Student: The target is large ribosomal subunit protein uL23 from Methylobacillus flagellatus. Its site spans strands, helices and loops, mixing hydrophobic and basic side chains.

Target sequence: MSALSTQERLLQVILAPQITEKATRVADKYQQIAFRVRTDATKPEIKAAVELVFKVEVDSVTVVNVGGKVKRAGRTFGRRKDWKKAYVSLKPGQEINFAAGE

Starting antibody Fv: VH: EVQLVESGGGLVQPGGSLRLSCAASGFTFSDYWMNWVRQAPGKGLEWVGEIRNKANSYTTHYAESVKGRFTISRDDSKNSLYLQMNSLKTEDTAVYYCARLYQNDDYDDYNERRTGPWGQGTTVTVSS VL: DIVMTQTPLSLSVTPGQPASISCKSSQSVVDSDGFLKLNWVLQKPGQSPQRLIYEALMRSSGVPDRFSGSGSGTDFTLKISRVEAEDVGVYYCMQYLDLPTFGQGTKLEIK

Predicted complex (target, then binder):
Amino acid sequence: MSALSTQERLLQVILAPQITEKATRVADKYQQIAFRVRTDATKPEIKAAVELVFKVEVDSVTVVNVGGKVKRAGRTFGRRKDWKKAYVSLKPGQEINFAAGE
Amino acid sequence: EVQLVESGGGLVQPGGSLRLSCAASGFTFSDYWMNWVRQAPGKGLEWVGEIRNKANSYTTHYAESVKGRFTISRDDSKNSLYLQMNSLKTEDTAVYYCARLYQNDDYDDYNERRTGPWGQGTTVTVSS
Amino acid sequence: DIVMTQTPLSLSVTPGQPASISCKSSQSVVDSDGFLKLNWVLQKPGQSPQRLIYEALMRSSGVPDRFSGSGSGTDFTLKISRVEAEDVGVYYCMQYLDLPTFGQGTKLEIK
Repeated sequence: MSALSTQERLLQVILAPQITEKATRVADKYQQIAFRVRTDATKPEIKAAVELVFKVEVDSVTVVNVGGKVKRAGRTFGRRKDWKKAYVSLKPGQEINFAAGE
Repeated sequence: EVQLVESGGGLVQPGGSLRLSCAASGFTFSDYWMNWVRQAPGKGLEWVGEIRNKANSYTTHYAESVKGRFTISRDDSKNSLYLQMNSLKTEDTAVYYCARLYQNDDYDDYNERRTGPWGQGTTVTVSS
Repeated sequence: DIVMTQTPLSLSVTPGQPASISCKSSQSVVDSDGFLKLNWVLQKPGQSPQRLIYEALMRSSGVPDRFSGSGSGTDFTLKISRVEAEDVGVYYCMQYLDLPTFGQGTKLEIK
């Protein structure tokens, strides 16, 4: 078991981007991206992690807990684990383009 | 350290049987779906089958090429995965890997980033 | 079954130059929550396979940042910004939206 550095921690914060339609934009058009993140991640960590991984400047971070769905497991009901979702808004002129392969 | 170690490979004649084992360590084996993947000499990777965890009723699924001939089982108390291969054919000749390949039942923060150790493989040769 | 088609099947690259590998699926590999169920796997010569990229876009722990994944829906790309000698091997895409299937593999060689 190795000790994790701050940079190693940040590389583990962002679990996956969620592929959705572009987020609803306010009067000024900013890119907003949804991510699944570690449940123990804080807003400052999420901001730093996105900036580190994607080389962009982040304007704001909003987090929500997404409740686990009830599922049937044979003759009983189970519940999927809760997960944390982060909405990350980028500063003007910043973009993360998942489709272009850049 | 997460480790998967396959064993039980060898030379067998067509129509024969062979049982492979995979010993797991360094993680909570019972939480994970486990998979067998094979690679024929000079060929690409081919998924063989899976066995899911207890929460998913240990459900198994198989590639069409092995369905009815291969059986996957697990023993969570021994951290072990098994592949029983019957009615072996020459086209079953391959290196067989056990793997934490994927898991779709929950969005666990750790599982997606920690899936992917494969064993070193065990060689099965089916020839006369 | 979801068919995964890789191009090219073989790629020869001068060290230090970029490389790009395409993977196309016969149908979308996006789940109902919007997550891409596609991984990239590397098998180096004489070694067992190892995961490089999960959920199409995210590097696995310990994978250098010269590797990047992109794409959506049915079209995916793995890029290596500067190929090094240690990058030789066979690269596979794999979908896991349904029961897993692999692409044919792309052999990367050094010129």

Tutor: All structures and binding outcomes here are computed, not measured. H: and L: mark the antibody's heavy and light chains, each numbered sequentially, and target residues have no prefix. Each step is compared with the parent sequence, the best design so far.

Student: What does H:Asp108Tyr/L:Phe35Gln/L:Met58Phe do?

Tutor: It comes out far behind in the prediction, with no reliable pose. In the parent sequence, H:Asp108 lies against Lys81, L:Phe35 against Ala16, Pro17, Gln18, Arg36 and Trp83, and L:Met58 against Ile14, Leu15 and Pro17. Polar glutamine may replace that broad aromatic contact poorly, but any of the mutations could contribute.

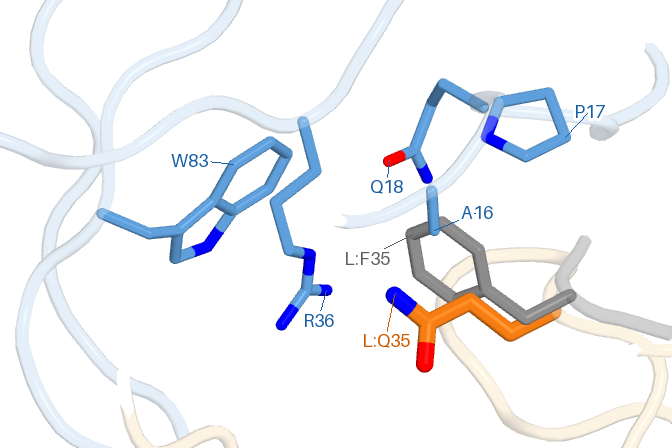
L:Phe35Gln near Pro17, Arg36 and Trp83, with the old side chain gray, the new one orange and target residues blue. Throughout, dashed lines are the polar contacts of just the one model drawn; the description keeps to bonds found in a majority of the models.

Student: And H:Tyr107Asp/L:Asp33His?

Tutor: This is computed to be strongly unfavorable, and the antibody's placement becomes uncertain. H:Tyr107 has no stable contact beforehand, and L:Asp33 hydrogen-bonds to Gln18 through its backbone, so the contacts leave the loss unexplained.

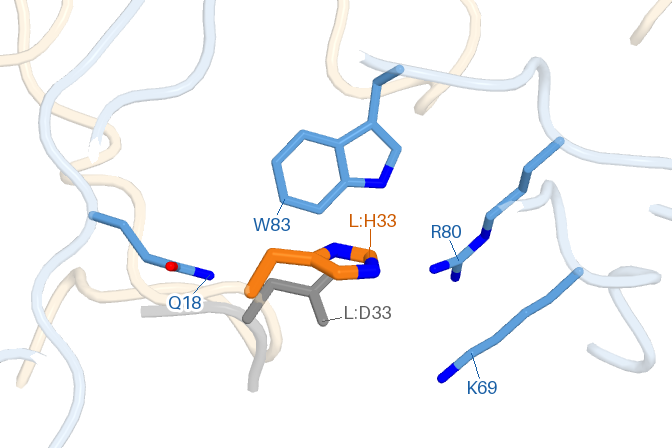
L:Asp33His with Gln18, Lys69, Arg80 and Trp83.

Student: What about H:Arg52Met alone?

Tutor: It is predicted to be helpful and joins the parent sequence. The arginine in CDR-H2 has no steady partner, whereas methionine packs against Arg75 and Thr76. Nearby, H:Trp33 meets Thr76, H:His61 meets Arg75, and H:Glu50 gains a salt bridge to Arg75, although H:Arg113 leaves Gln12. Removing a positive charge plausibly lets this basic loop settle closer.

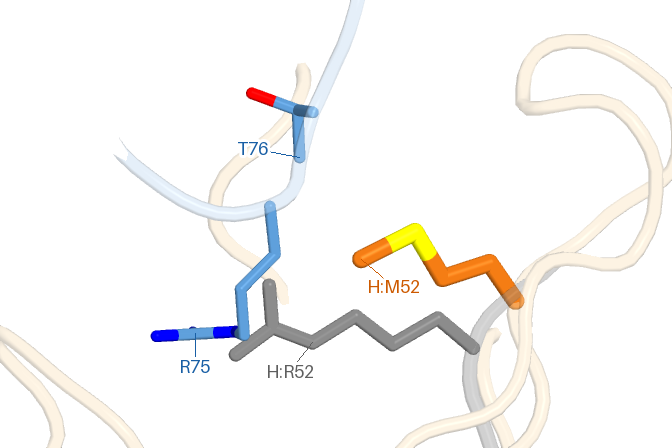
H:Arg52Met beside Arg75 and Thr76.

Student: How does H:Tyr107Asp/H:Asp108Gln/L:Phe35Val fare?

Tutor: The prediction puts it far behind, without a dependable pose. In this parent sequence, H:Tyr107 rests against Arg36, Arg80 and Trp83 and hydrogen-bonds to Arg80, while H:Asp108 only grazes Leu15. Losing both the tyrosine and L:Phe35 probably strips aromatic packing from Arg36 and Trp83.

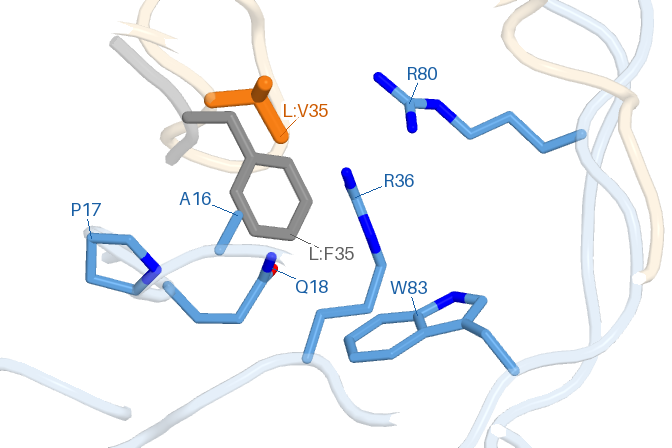
L:Phe35Val with Pro17, Arg36, Arg80 and Trp83.

Student: What happens with H:Asp31Lys/H:Asn111Leu?

Tutor: It is predicted to be harmful. Neither new side chain holds a contact, and H:Asn111's faint touch on Leu15 disappears. H:Asp105 gains salt bridges to Lys71 and Arg80, but H:Trp33 leaves Thr76 and H:Asp106 leaves Lys81. Added positive charge may suit this basic surface poorly.

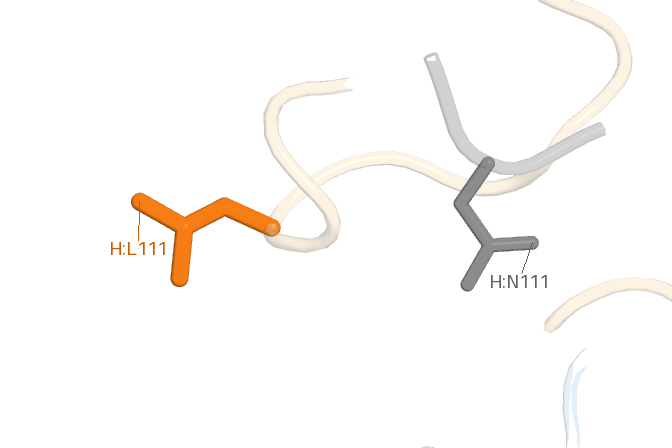
H:Asn111Leu, with the old binder laid onto the new pose and no target residue close enough to draw.

Student: And H:Asn111Leu/L:Ala56Phe?

Tutor: This step comes out ahead in the prediction, and both mutations carry forward. H:Leu111 now sits against Leu15. In CDR-L2, L:Phe56 reaches Ile19 and Phe98, where alanine has no lasting contact. Both plausibly bury hydrophobic surface, though the previous step suggests that the leucine's contact depends on context.

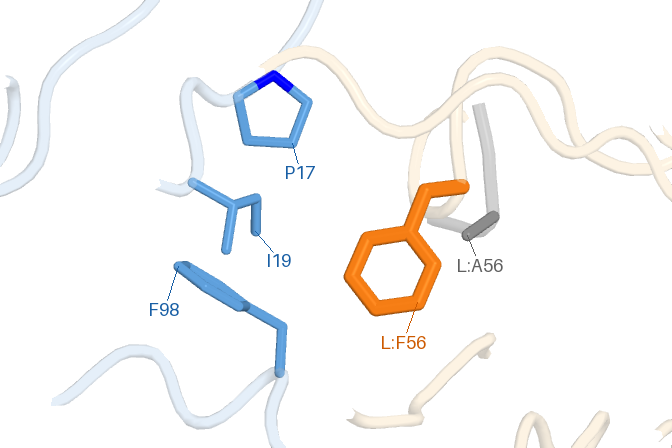
L:Ala56Phe with Pro17, Ile19 and Phe98.

Student: What of H:Asp109Asn/L:Phe35Ser/L:Pro100Ile?

Tutor: It is computed to be very unfavorable, with no trustworthy pose. Beforehand, H:Asp109 hydrogen-bonds to Thr39 and L:Pro100 just brushes Arg75. Serine seems too small to cover the patch under L:Phe35, though its effect is not isolated.

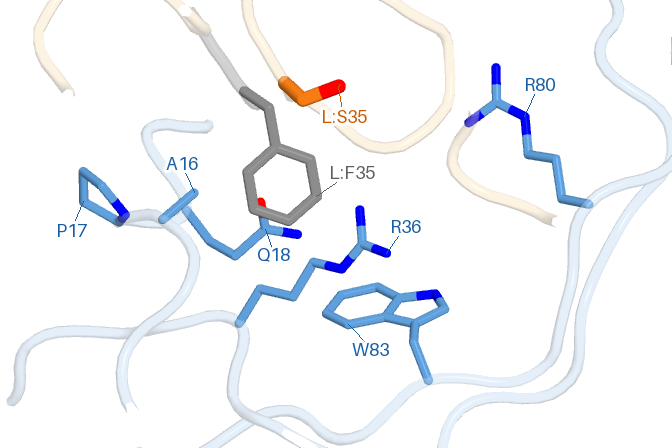
L:Phe35Ser with Ala16, Pro17, Gln18, Arg36 and Trp83.

Student: Does H:Asp108Trp change anything?

Tutor: It is predicted to be harmless but no real gain, so the parent sequence stays. Aspartate skims Leu15, Arg36, Thr39 and Lys81. Tryptophan packs against Ala16 and Arg36, while L:Leu99 loses Arg75. This position apparently has room for bulk without rewarding it.

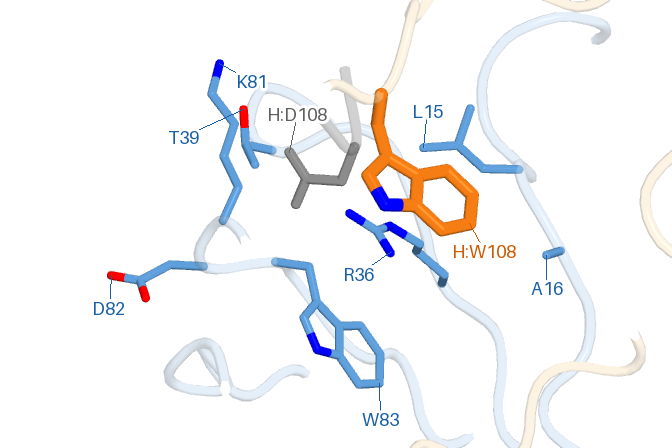
H:Asp108Trp with Leu15, Ala16, Arg36 and Lys81.

Student: How about L:Phe35Ser/L:Leu97Asp/L:Pro100Gln?

Tutor: That falls far behind in the prediction and cannot be placed with confidence. The parent sequence has a backbone hydrogen bond from L:Leu97 to Arg75, which L:Pro100 touches lightly. The missing L:Phe35 ring is again a suspect, but the CDR-L3 mutations could also disturb their loop.

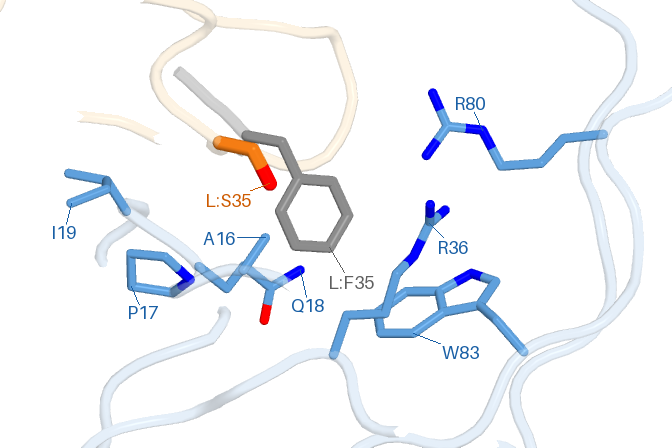
L:Phe35Ser laid onto the earlier design's pose, near Pro17, Arg36 and Trp83.

Student: And H:Tyr102His/H:Gln103Glu/H:Asp105Glu?

Tutor: This step is computed to be unfavorable. Histidine grazes Arg75 as tyrosine does, H:Glu103 loses a marginal contact with Arg36, and H:Glu105 settles against Arg80. Elsewhere, H:Asp108 gains hydrogen bonds to Thr39, but H:Arg113 releases Leu11 and L:Asp31 loses its salt bridge to Arg80. Extra negative charge seems insufficient in itself.

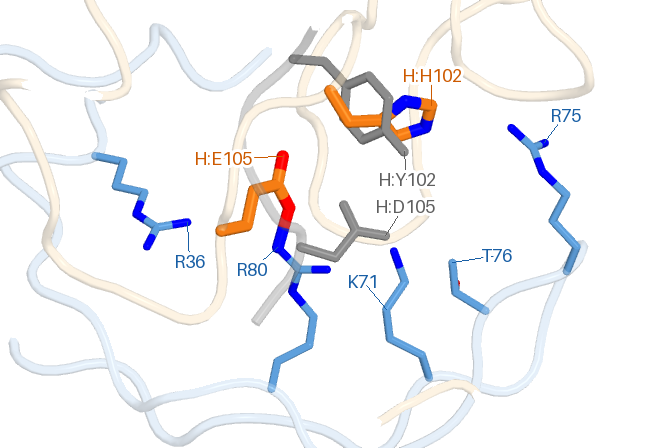
H:Asp105Glu and H:Tyr102His with Arg36, Lys71, Arg75 and Arg80.

Student: What does H:Trp33Gln/H:Asp108Tyr/H:Asp109Tyr give?

Tutor: It comes out behind in the prediction. H:Gln33 lacks tryptophan's contact with Thr76, and H:Tyr108 finds no steady partner. H:Tyr109 trades the hydrogen bond to Thr39 for packing against Leu15 and Arg36. Those losses may outweigh the gains, which include a salt bridge from L:Asp98 to Arg75.

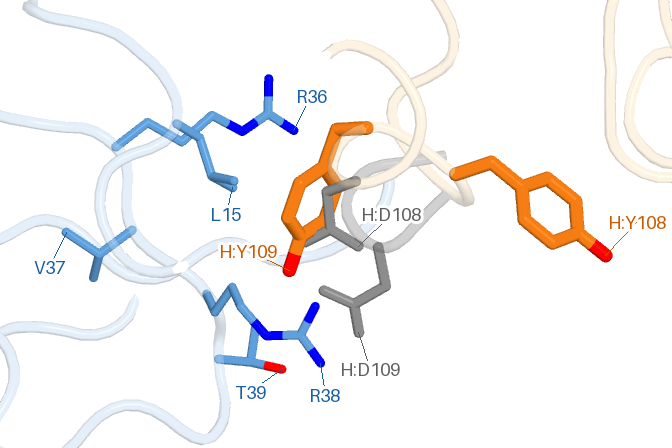
H:Asp109Tyr and H:Asp108Tyr near Leu15, Arg36 and Thr39, with the old binder laid onto the new pose.

Student: What about H:Asp108Gln/L:Val30Leu?

Tutor: The pair is computed to be favorable and is kept. H:Gln108 turns a glancing contact with Lys81 into packing, L:Leu30 does likewise with Ile19, and H:Tyr107 regains Trp83. Slightly longer side chains may close small gaps, though neither can take the credit alone.

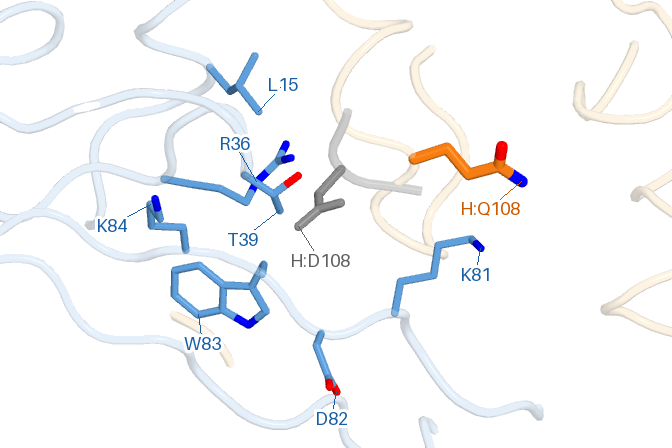
H:Asp108Gln with Leu15, Arg36, Lys81 and Trp83.

Student: And L:Phe56Met/L:Leu99Gln?

Tutor: These are predicted to be harmful together. L:Phe56 covers Pro17, Ile19 and Phe98, while methionine scarcely reaches the latter two. L:Gln99 similarly loosens leucine's contact with Arg75. Poorer packing at both places is a reasonable explanation.

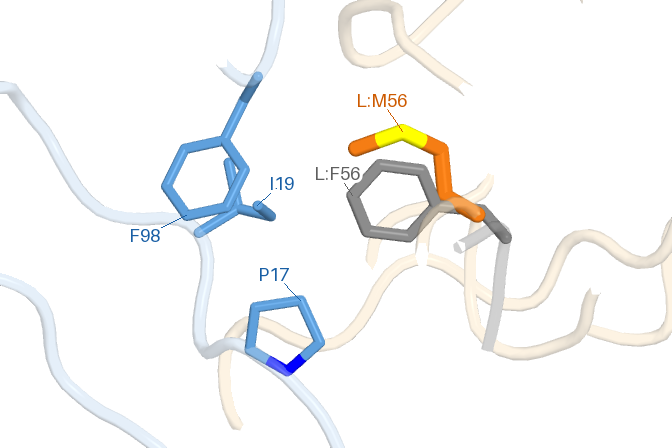
L:Phe56Met with Pro17, Ile19 and Phe98.

Student: How does H:Met52Arg/H:Gln108Asp/L:Phe56Leu compare?

Tutor: It lands far behind in the prediction. H:Asp108 forms a salt bridge with Lys81, but L:Leu56 has no stable contact and H:Arg52 merely brushes Thr76 and Phe77. H:Trp33 and H:Glu50 also lose Thr76 and Arg75, respectively, so two separate patches appear weakened.

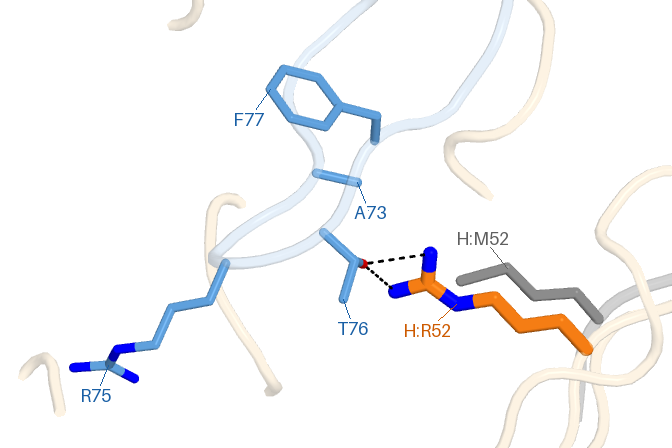
H:Met52Arg with Ala73, Arg75, Thr76 and Phe77.

Student: What happens with H:Asn56Asp/H:Gly116Ser/L:Ser32Asp?

Tutor: The combination is predicted to be helpful and enters the parent sequence. L:Ser32 only skims Arg80, whereas L:Asp32 hydrogen-bonds through its backbone to Lys69. H:Asp56 shifts a light touch from Gly78 to Thr76, and H:Ser116, like the glycine, has no steady contact. H:Tyr102 and H:Asp106 gain packing against Arg75 and Arg80, respectively, while H:Asp105 loses its bridge to Lys71. The added acids may complement these basic loops, but their shares are unknown.

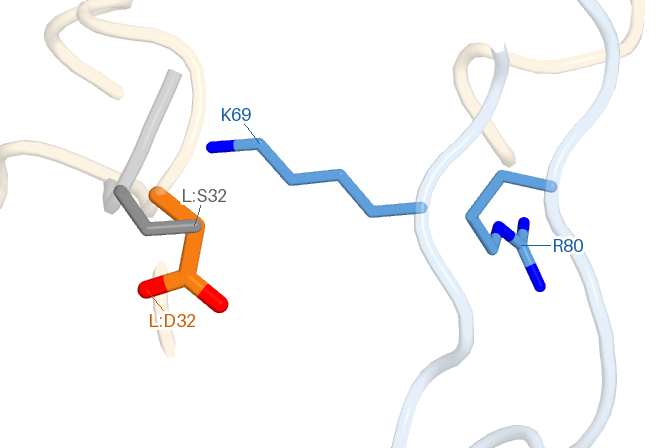
L:Ser32Asp with Lys69 and Arg80.

Student: And H:Met52Arg/L:Phe56Ala?

Tutor: This is computed to be strongly unfavorable. Arginine hydrogen-bonds to the backbone of Arg75 but gives up methionine's packing against Arg75 and Thr76. Alanine loses Pro17, Ile19 and Phe98, while H:Trp33 leaves Thr76 and L:Leu57 leaves Phe54. That fits the earlier gains from the opposite mutations.

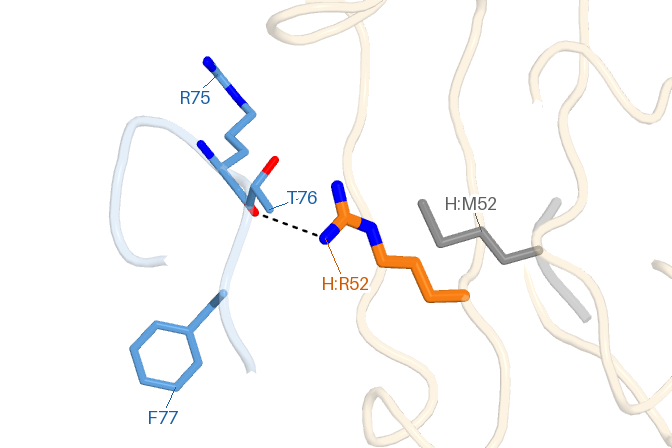
H:Met52Arg with Arg75, Thr76 and Phe77.

Student: Which design is best overall?

Tutor: The one carrying H:Arg52Met/H:Asn56Asp/H:Asp108Gln/H:Asn111Leu/H:Gly116Ser and L:Val30Leu/L:Ser32Asp/L:Ala56Phe. It comes out far ahead of the start in the prediction, with a confidently modelled interface.

Its sequence: VH: EVQLVESGGGLVQPGGSLRLSCAASGFTFSDYWMNWVRQAPGKGLEWVGEIMNKADSYTTHYAESVKGRFTISRDDSKNSLYLQMNSLKTEDTAVYYCARLYQNDDYQDYLERRTSPWGQGTTVTVSS VL: DIVMTQTPLSLSVTPGQPASISCKSSQSVLDDDGFLKLNWVLQKPGQSPQRLIYEFLMRSSGVPDRFSGSGSGTDFTLKISRVEAEDVGVYYCMQYLDLPTFGQGTKLEIK

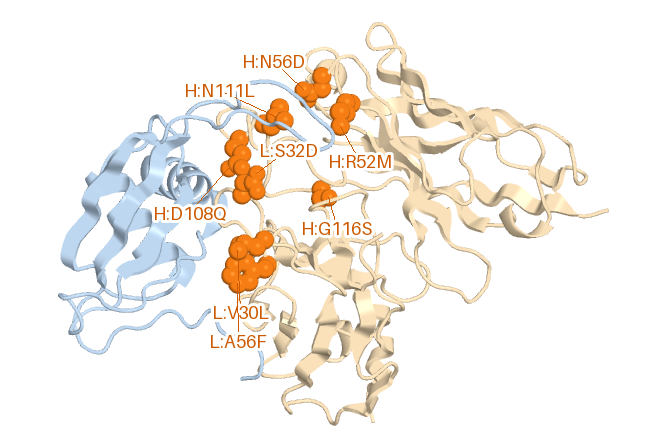
The whole final complex, with the target pale blue, the binder pale orange and side chains that differ from the start as orange spheres.

Student: So what does this target want from a binder?

Tutor: The predictions favor hydrophobic cover around Pro17 and Ile19. Aromatic L:Phe35 extends to Trp83 and aromatic L:Phe56 to Phe98, supported by L:Leu30, L:Leu36, L:Leu57 and L:Met58. Backbone hydrogen bonds join L:Gly34 to Ile19 and L:Gly71 to Phe98.

At Arg75 and Thr76 they favor uncharged, flexible H:Met52, the only gain isolated by a single mutation, flanked by aromatic H:Trp33 and acidic H:Glu50. Other acids have specific partners: L:Asp33 with Lys69, H:Asp106 with Arg80, and H:Asp109 with Thr39. The position of H:Gln108 appears more permissive.

They argue against arginine in place of H:Met52 and, on the evidence of combined mutations, against losing the rings of L:Phe35 or L:Phe56, or adding bulk or charge at the cost of existing contacts.